The target is an antibiotic biosynthesis monooxygenase from the Terrabacteria group, possibly a single domain of it: MTTMFVRHKVNDYGQWKRAYDEVASVRKAKGVTAASVHRDAKDPNTIIITHQFQNLDAAMAFANSEDLKSAMMKAGVSGPPEFWFSEDIERTPY

The starting binder is a nanobody: QVQLVETGGGLVQPGGSLKLSCAASGSISGLIGMGWYRQAPGKQRELVATMWGDMPIYSEDSVKGRFTISRDNAKNTVYLQMNSLKPEDTAVYYCNAVVLRYRQTNYWGQGTQVTVSS

This is the structural model for those sequences.
Amino acid sequence: MTTMFVRHKVNDYGQWKRAYDEVASVRKAKGVTAASVHRDAKDPNTIIITHQFQNLDAAMAFANSEDLKSAMMKAGVSGPPEFWFSEDIERTPY
Amino acid sequence: QVQLVETGGGLVQPGGSLKLSCAASGSISGLIGMGWYRQAPGKQRELVATMWGDMPIYSEDSVKGRFTISRDNAKNTVYLQMNSLKPEDTAVYYCNAVVLRYRQTNYWGQGTQVTVSS
Repeated sequence: MTTMFVRHKVNDYGQWKRAYDEVASVRKAKGVTAASVHRDAKDPNTIIITHQFQNLDAAMAFANSEDLKSAMMKAGVSGPPEFWFSEDIERTPY
Repeated sequence: QVQLVETGGGLVQPGGSLKLSCAASGSISGLIGMGWYRQAPGKQRELVATMWGDMPIYSEDSVKGRFTISRDNAKNTVYLQMNSLKPEDTAVYYCNAVVLRYRQTNYWGQGTQVTVSS
């Protein structure tokens, strides 16, 4: 499994979250198997998102898709996003 | 490896116009964004305008209404149309490209000088 991390600024969280929720079916169709949404603890308009994929190639295809680029524009992303790609090794509930 | 070639800088009078061009070449698979930064003497490099996909996603407040970012999809080229130029726009303008290929990598051009003076 692969997790893609994205960090970006938004103009307004409420606007972004509504737009993000509206395209959940597109994320699922593009191979996102799980997602989490986080707000930066110091700047609530900086959003950190995780999307889980079956593999790295699926994550790369999504990250480079026109669908994602269009969604970020519509949602009011207000600056360059940052991306990280990782191989999932471990998840430990305590 | 991505190469970025900037053109279009030069000397211009206040109120004048310039159009900057930046072509990306080389290993451009995964190119997702292109933009322009500038660095004035004694200052830090600052983001001027950027595009992700076909859409402008940022434009610095001091250039809104005067500068327009655009691209040619077929040529992987980004443009900066600069109108109503002011002396404070004097800087080296750098092209930036963002590539996603199992990591995010930023590439920079060598810069093109823009000088606005009487």

The site combines a helical stretch of the target (Leu56 to Met73), a loop (Val77 to Pro81) and a strand bearing Phe83 and Phe85. The nanobody's CDR2 lies against the loop, while CDR1 and CDR3 reach the helical stretch and the strand. Numbering is sequential along each chain rather than by an antibody scheme, and residues belong to the nanobody unless identified as the target's. All structures and effects on binding are computed, not measured, and reflect a prediction model's assessment of the interface.

## Mutant 1: Ile32Leu

Ile32Leu, in CDR1, gives a predicted loss relative to the starting design. Isoleucine rests against target Asn64, Lys69 and Phe83, whereas the leucine mutant cannot be placed reliably. The two side chains are isomers, so shape may matter here, but there are no new contacts to confirm it.

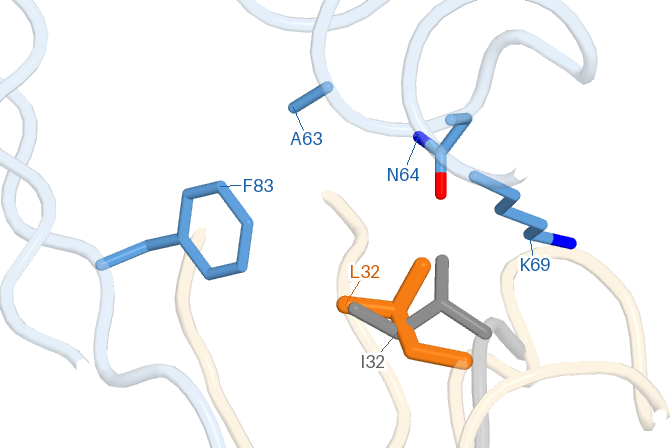
Ile32Leu near target Asn64, Lys69 and Phe83, with the old side chain in gray, the new one in orange and target residues in blue. Each close-up shows one of several predicted models, with close polar atoms joined by dashes; a bond that most other predictions lack is treated as absent in the text.

## Mutant 2: Thr50Ser, Gly53Arg, Ile57Arg and Tyr102Lys

With Thr50Ser, Gly53Arg, Ile57Arg and Tyr102Lys together, predicted affinity decreases sharply, and the binding mode becomes uncertain. Originally, Thr50 and Ile57 touch target Pro80 and Gly79, while Tyr102 covers target Leu56 and Met60 and hydrogen-bonds to target Asp57. Adding positive charges beside nonpolar surfaces and target Lys69 is plausibly unfavorable, although no single change can be blamed.

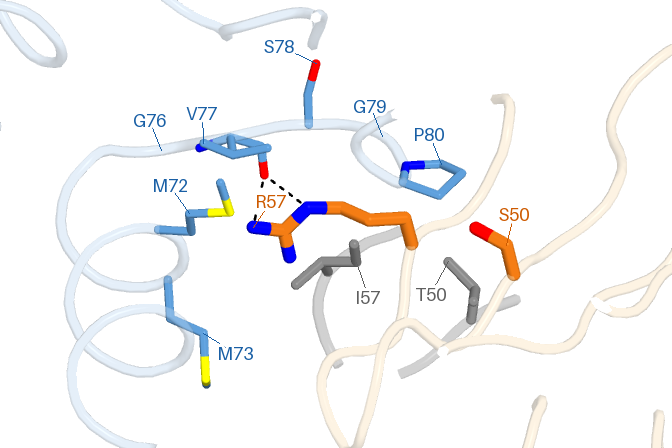
Ile57Arg and Thr50Ser with target Met72, Met73 and Gly76 to Pro80.

## Mutant 3: Arg103Gly

Arg103Gly, in CDR3, produces a predicted loss. The arginine only grazes target Phe85, yet without it the nanobody shifts, and Thr105 takes over Gln104's hydrogen bond to the backbone of target Phe83. Glycine's flexibility may unsettle the loop.

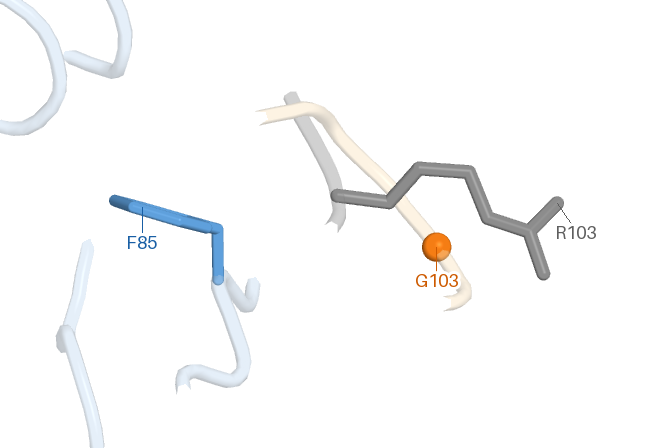
Arg103Gly beside target Phe85.

## Mutant 4: Tyr58Phe

Predicted affinity increases with Tyr58Phe, which becomes the best design so far. Tyrosine lies against target Gly79, while phenylalanine just brushes target Ser78, and Ile32 loses touch with target Phe83. These contacts do not explain the gain, though a ring without a hydroxyl may be easier to bury beside this loop.

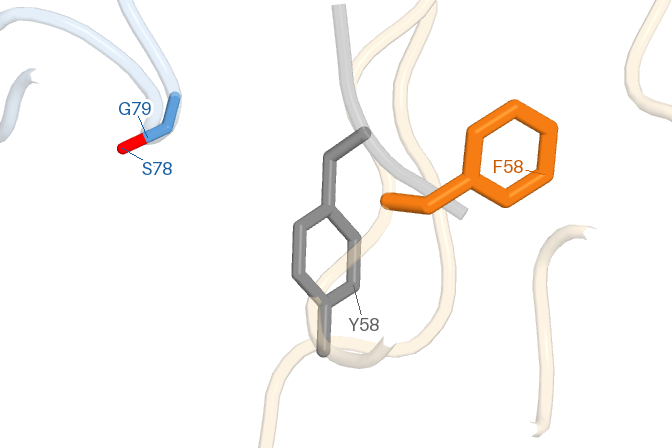
Tyr58Phe with target Ser78 and Gly79.

## Mutant 5: Ile57Phe

Ile57Phe leaves predicted affinity essentially unchanged and is not retained. The ring extends isoleucine's contact with target Ser78 to Pro80 outward to target Val77 and Pro81, and Asp54 no longer sits near the like-charged target Glu66. Neither apparent advantage yields a net benefit.

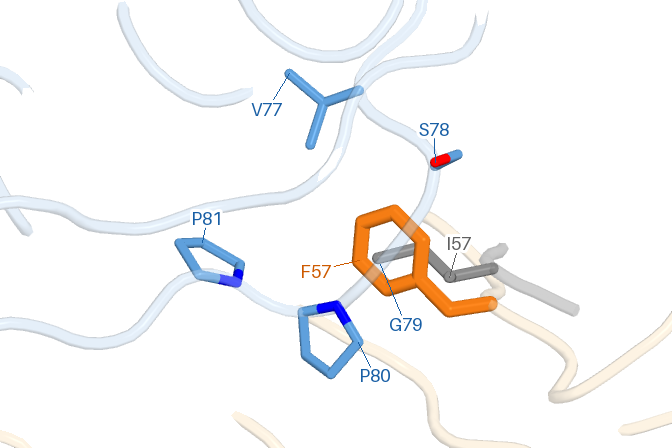
Ile57Phe along target Val77 to Pro81.

## Mutant 6: Trp52Phe, Asp54Trp, Ile57Leu and Arg101Gly

Combining Trp52Phe, Asp54Trp, Ile57Leu and Arg101Gly causes a large predicted loss, with no dependable model of the complex. In the best design so far, Trp52 spans target Pro80, Pro81 and Phe83, and Ile57 lines the target loop. Disturbing both could outweigh removing Asp54's charge near target Glu66, but the effects cannot be separated.

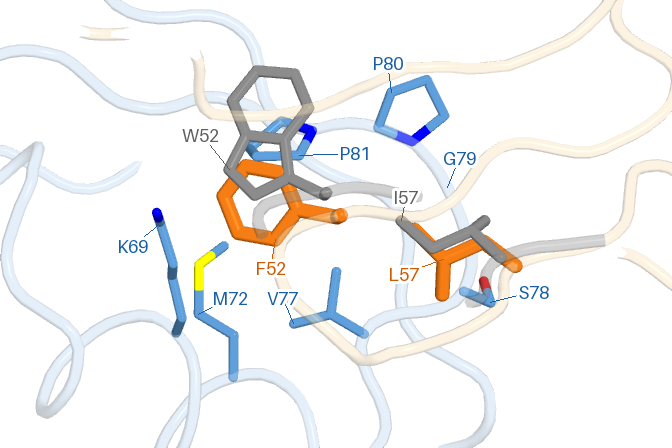
Trp52Phe and Ile57Leu with target Lys69, Met72 and Val77 to Pro81.

## Mutant 7: Leu100Val

Leu100Val lowers predicted affinity substantially. Leucine bridges target Ala63, Phe83 and Phe85. Valine keeps both rings and forms a hydrogen bond from its backbone to target Asn64, but loses the alanine. A shorter side chain, branched nearer the backbone, may fill this hydrophobic space less well.

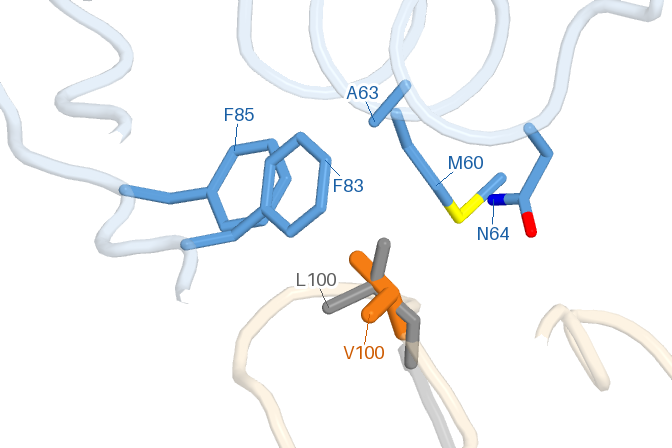
Leu100Val among target Ala63, Asn64, Phe83 and Phe85.

## Mutant 8: Ile32Trp

Ile32Trp brings a predicted gain and joins Phe58 in the best design so far. Where isoleucine now touches only target Lys69, tryptophan also reaches target Asn64, Pro81 and Phe83. It hydrogen-bonds to the backbone of target Ala63, and its own backbone bonds to target Lys69. Nearby, Trp52 trades target Phe83 for target Met72 and Val77. The indole probably helps by combining a broad surface with a hydrogen-bond donor.

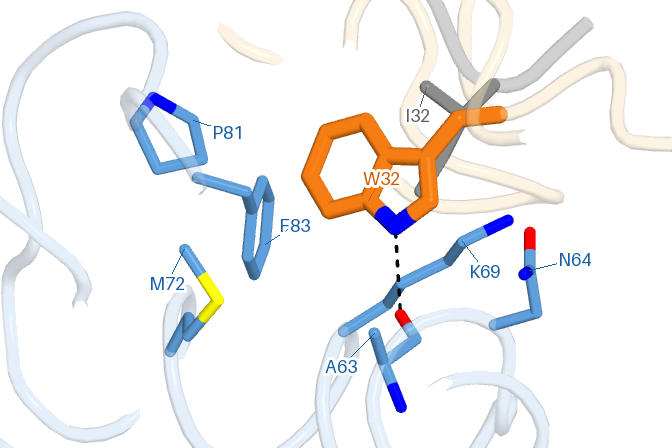
Ile32Trp among target Ala63, Asn64, Lys69, Pro81 and Phe83.

## Mutant 9: Leu100Val

Made with Trp32 present, Leu100Val results in a predicted loss. Leucine here touches only target Phe83, and valine adds target Phe85 and the backbone hydrogen bond to target Asn64, while Trp52 loses target Met72. The local contacts do not account for the decrease, but leucine is preferred in both backgrounds.

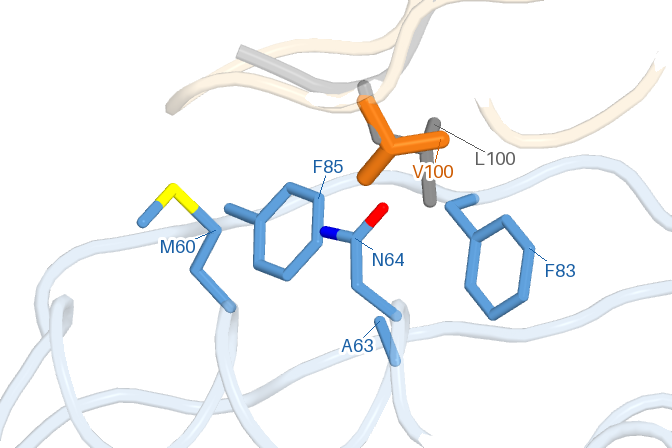
Leu100Val with target Met60, Asn64, Phe83 and Phe85.

## Mutant 10: Gln104Met

Predicted affinity decreases with Gln104Met. Glutamine hydrogen-bonds to the backbone of target Phe83. Methionine lies along target Pro81 to Phe83 and bonds to that backbone through its own main chain. Its side chain cannot stand in for an amide, which may suit the edge of a strand better than added hydrophobic contact.

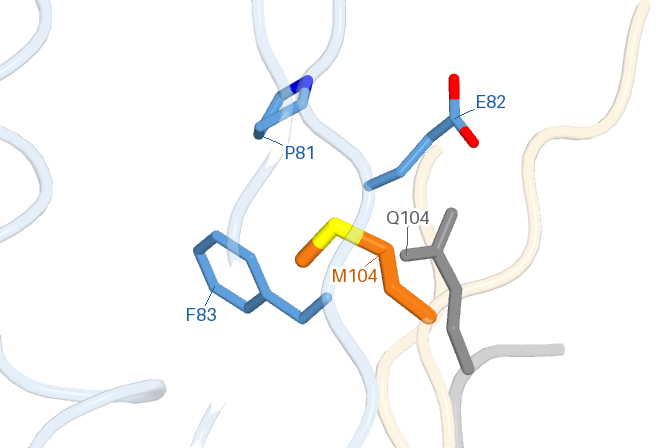
Gln104Met beside target Pro81, Glu82 and Phe83.

## Mutant 11: Gly30Leu, Trp32Thr, Met55Phe and Pro56Leu

Gly30Leu, Trp32Thr, Met55Phe and Pro56Leu jointly give a large predicted gain, and all are carried forward in the best design so far. Leu30 reaches target Met60, where glycine only skimmed target Asn64. Thr32 gives up tryptophan's broad contacts but hydrogen-bonds to target Lys69. Phe55 adds target Lys69 and Ser70 to methionine's contact with target Met73. Leu56 meets target Lys69, Met72 and Met73, whereas proline had no lasting partner.

Trp52 also returns to target Phe83, and Phe58 gains target Val77 and Ser78. Better coverage of the target's methionines and lysine's aliphatic stem is a likely explanation, but the credit belongs to the set.

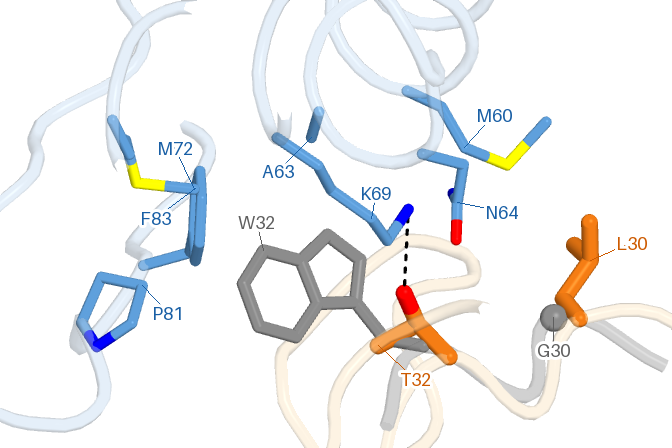
Trp32Thr and Gly30Leu with target Met60, Asn64, Lys69 and Phe83.

## Mutant 12: Leu30Ile, Phe55Tyr, Leu56Met and Tyr102Asn

A large predicted loss follows from Leu30Ile, Phe55Tyr, Leu56Met and Tyr102Asn. Both Ile30 and Asn102 lose target Met60, Tyr55 retains only target Ser70, and Thr32 switches its hydrogen bond from target Lys69 to target Asn64. Met56 preserves leucine's contacts and adds target Pro81. Uncovering hydrophobic surface may be the shared cost.

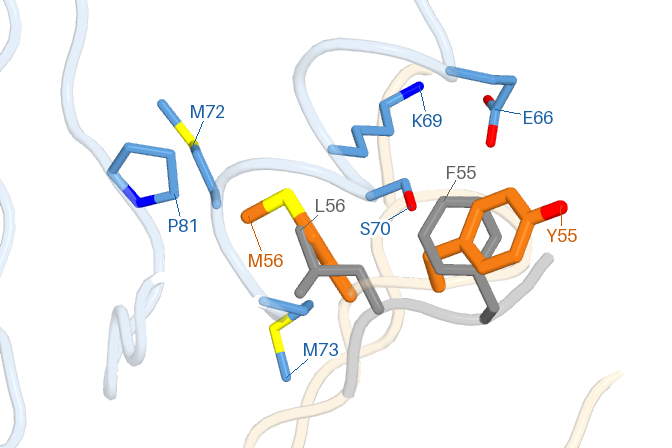
Leu56Met and Phe55Tyr with target Lys69, Ser70, Met72, Met73 and Pro81.

## Mutant 13: Phe58Tyr

The reversion Phe58Tyr decreases predicted affinity. Phenylalanine now runs along target Val77 to Pro81, while tyrosine reaches only target Ser78 and Gly79, and Thr50 and Trp52 both leave target Pro80. In agreement with mutant 4, the hydroxyl appears to hinder a close fit against the loop.

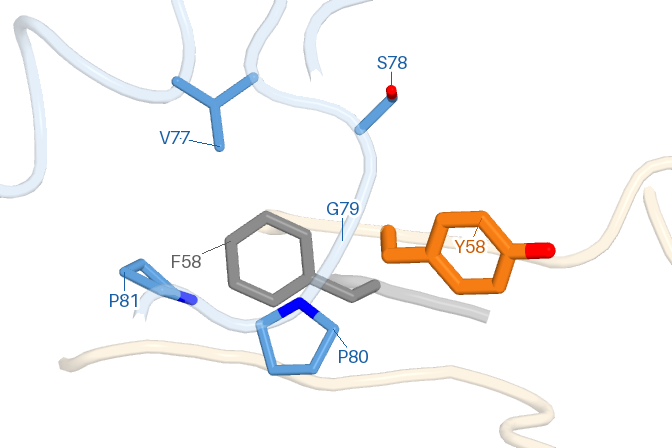
Phe58Tyr along target Val77 to Pro81.

## Mutant 14: Leu100Tyr

With Leu100Tyr, predicted affinity falls steeply. Tyrosine keeps target Phe83 and touches target Met60 and Asn64, but forfeits leucine's contact with target Ala63 and its backbone hydrogen bond to target Asn64. Since the smaller valine is also disfavored, this space seems to select for leucine's size and shape.

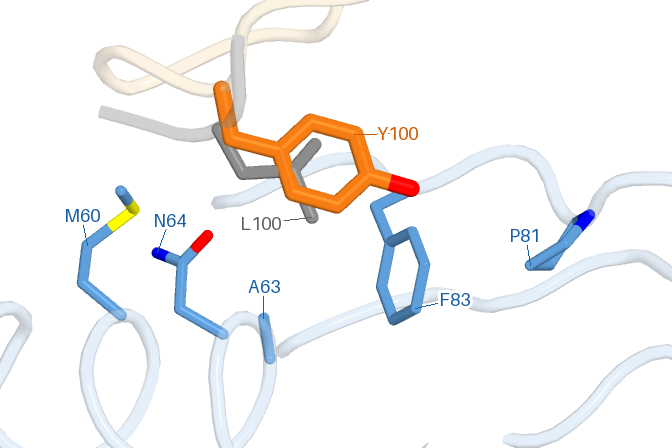
Leu100Tyr among target Met60, Ala63, Asn64 and Phe83.

## Mutant 15: Thr50Trp

Thr50Trp leads to a predicted loss. Tryptophan adds target Pro81 to threonine's contact with target Pro80, and Ile57 gains contacts too. However, Trp52 loses target Pro80, and Leu56 loses target Lys69 and Met72, suggesting that the bulky ring displaces its neighbors.

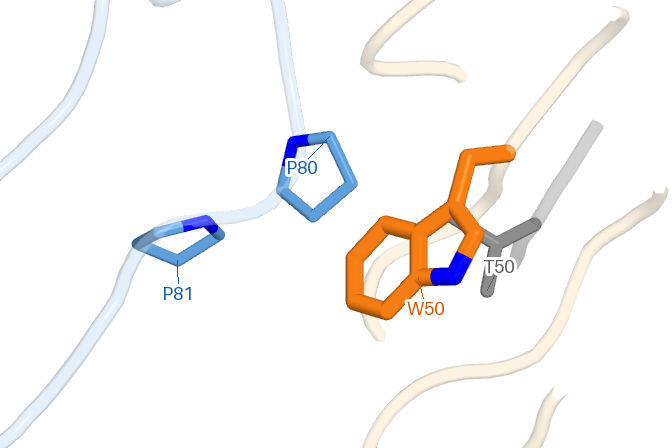
Thr50Trp against target Pro80 and Pro81.

## Mutant 16: Leu30Ser, Gly53Ala, Phe58Tyr and Asn106Ser

Predicted affinity drops markedly with Leu30Ser, Gly53Ala, Phe58Tyr and Asn106Ser. Ser30 loses target Met60, Tyr58 leaves the target loop, and position 106 remains uninvolved. Ala53 settles against target Lys69, but Thr32 and Trp52 both lose that residue. Phe58Tyr is unfavorable alone and probably contributes, while the other changes remain unresolved.

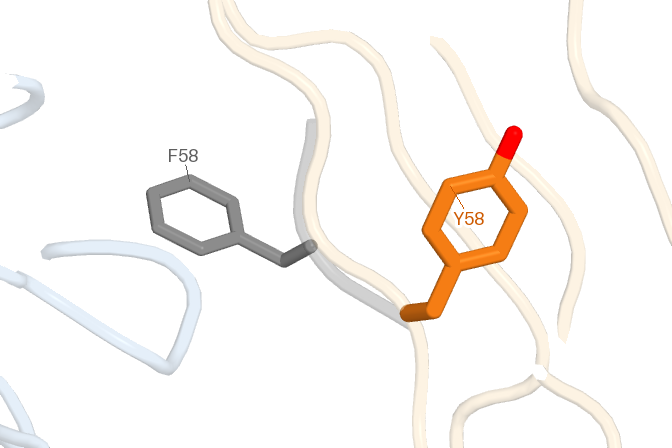
Phe58Tyr, with the old binder laid onto the new pose and no target residue close enough to be drawn.

## Mutant 17: Phe55Tyr, Leu56Tyr, Arg101Asn and Arg103Phe

Phe55Tyr, Leu56Tyr, Arg101Asn and Arg103Phe together incur a large predicted loss. Tyr55 exchanges target Met73 for target Glu66, and positions 101 and 103 stay peripheral. Tyr56 keeps leucine's contacts and hydrogen-bonds to the backbone of target Val77 and Gly79, but Phe58 loses target Val77, Pro80 and Pro81. The new tyrosine may compete with Phe58 for the loop, although no change is isolated.

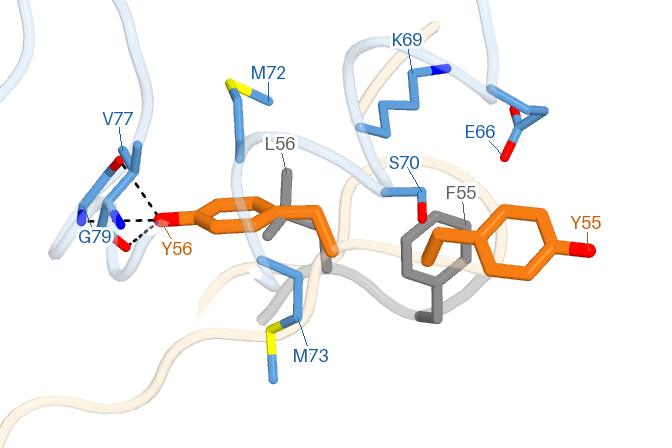
Leu56Tyr and Phe55Tyr with target Glu66, Lys69, Met73, Val77 and Gly79.

## Mutant 18: Leu30Phe

Leu30Phe is neutral for predicted affinity, so leucine stays. Phenylalanine maintains the contact with target Met60 and adds target Asn64, while Arg101 also settles against that methionine. Either hydrophobic side chain appears to cover it adequately.

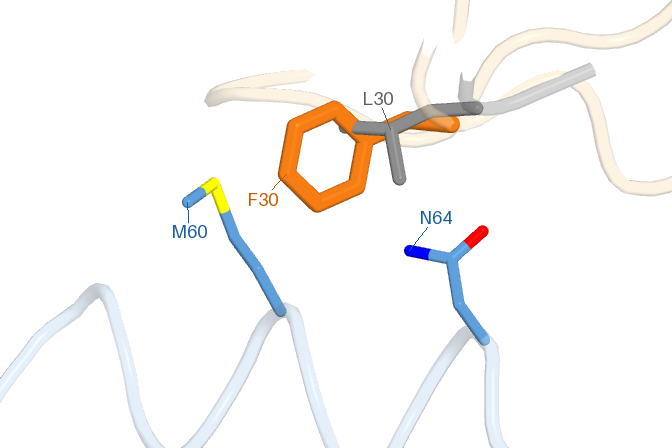
Leu30Phe beside target Met60 and Asn64.

## The final design and the target's preferences

The best design overall is mutant 11, a large predicted gain over the start with a confidently modelled interface. Relative to the starting nanobody it carries Gly30Leu, Ile32Thr, Met55Phe, Pro56Leu and Tyr58Phe.

Its sequence is: QVQLVETGGGLVQPGGSLKLSCAASGSISLLTGMGWYRQAPGKQRELVATMWGDFLIFSEDSVKGRFTISRDNAKNTVYLQMNSLKPEDTAVYYCNAVVLRYRQTNYWGQGTQVTVSS

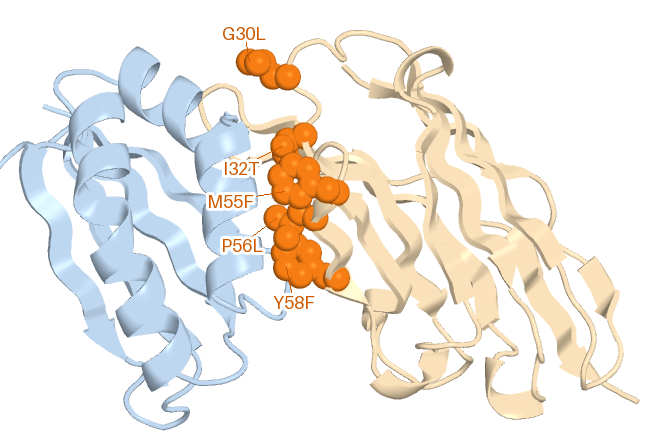
The final complex, with the target in pale blue, the binder in pale orange and side chains that differ from the start as orange spheres.

The predictions favor a mainly hydrophobic surface spanning the target's helical stretch, loop and strand. Leucine or phenylalanine at position 30 joins Tyr102 over target Met60, and Phe55 and Leu56 together cover target Lys69, Met72 and Met73, though these two are supported only by combined changes. The target loop is best served by phenylalanine at 58 and the compact Thr50, with Leu47 and Trp52 also meeting target Pro80. Target Phe83 is flanked by Trp52 and by Leu100, which is preferred to both valine and tyrosine.

Polar groups are favored where they have a partner: Gln104 at the backbone of target Phe83, and Thr32 at target Lys69. Tryptophan at 32 also improves on isoleucine in the earlier background, whereas leucine fares worse.

The predictions argue against a hydroxyl on the ring at 58, tryptophan at 50, glycine at 103 and methionine at 104. Less certainly, they disfavor tyrosine at 55 and added positive charge near the hydrophobic patches. Extra contact is no guarantee of a predicted gain, particularly when it comes at a neighbor's expense.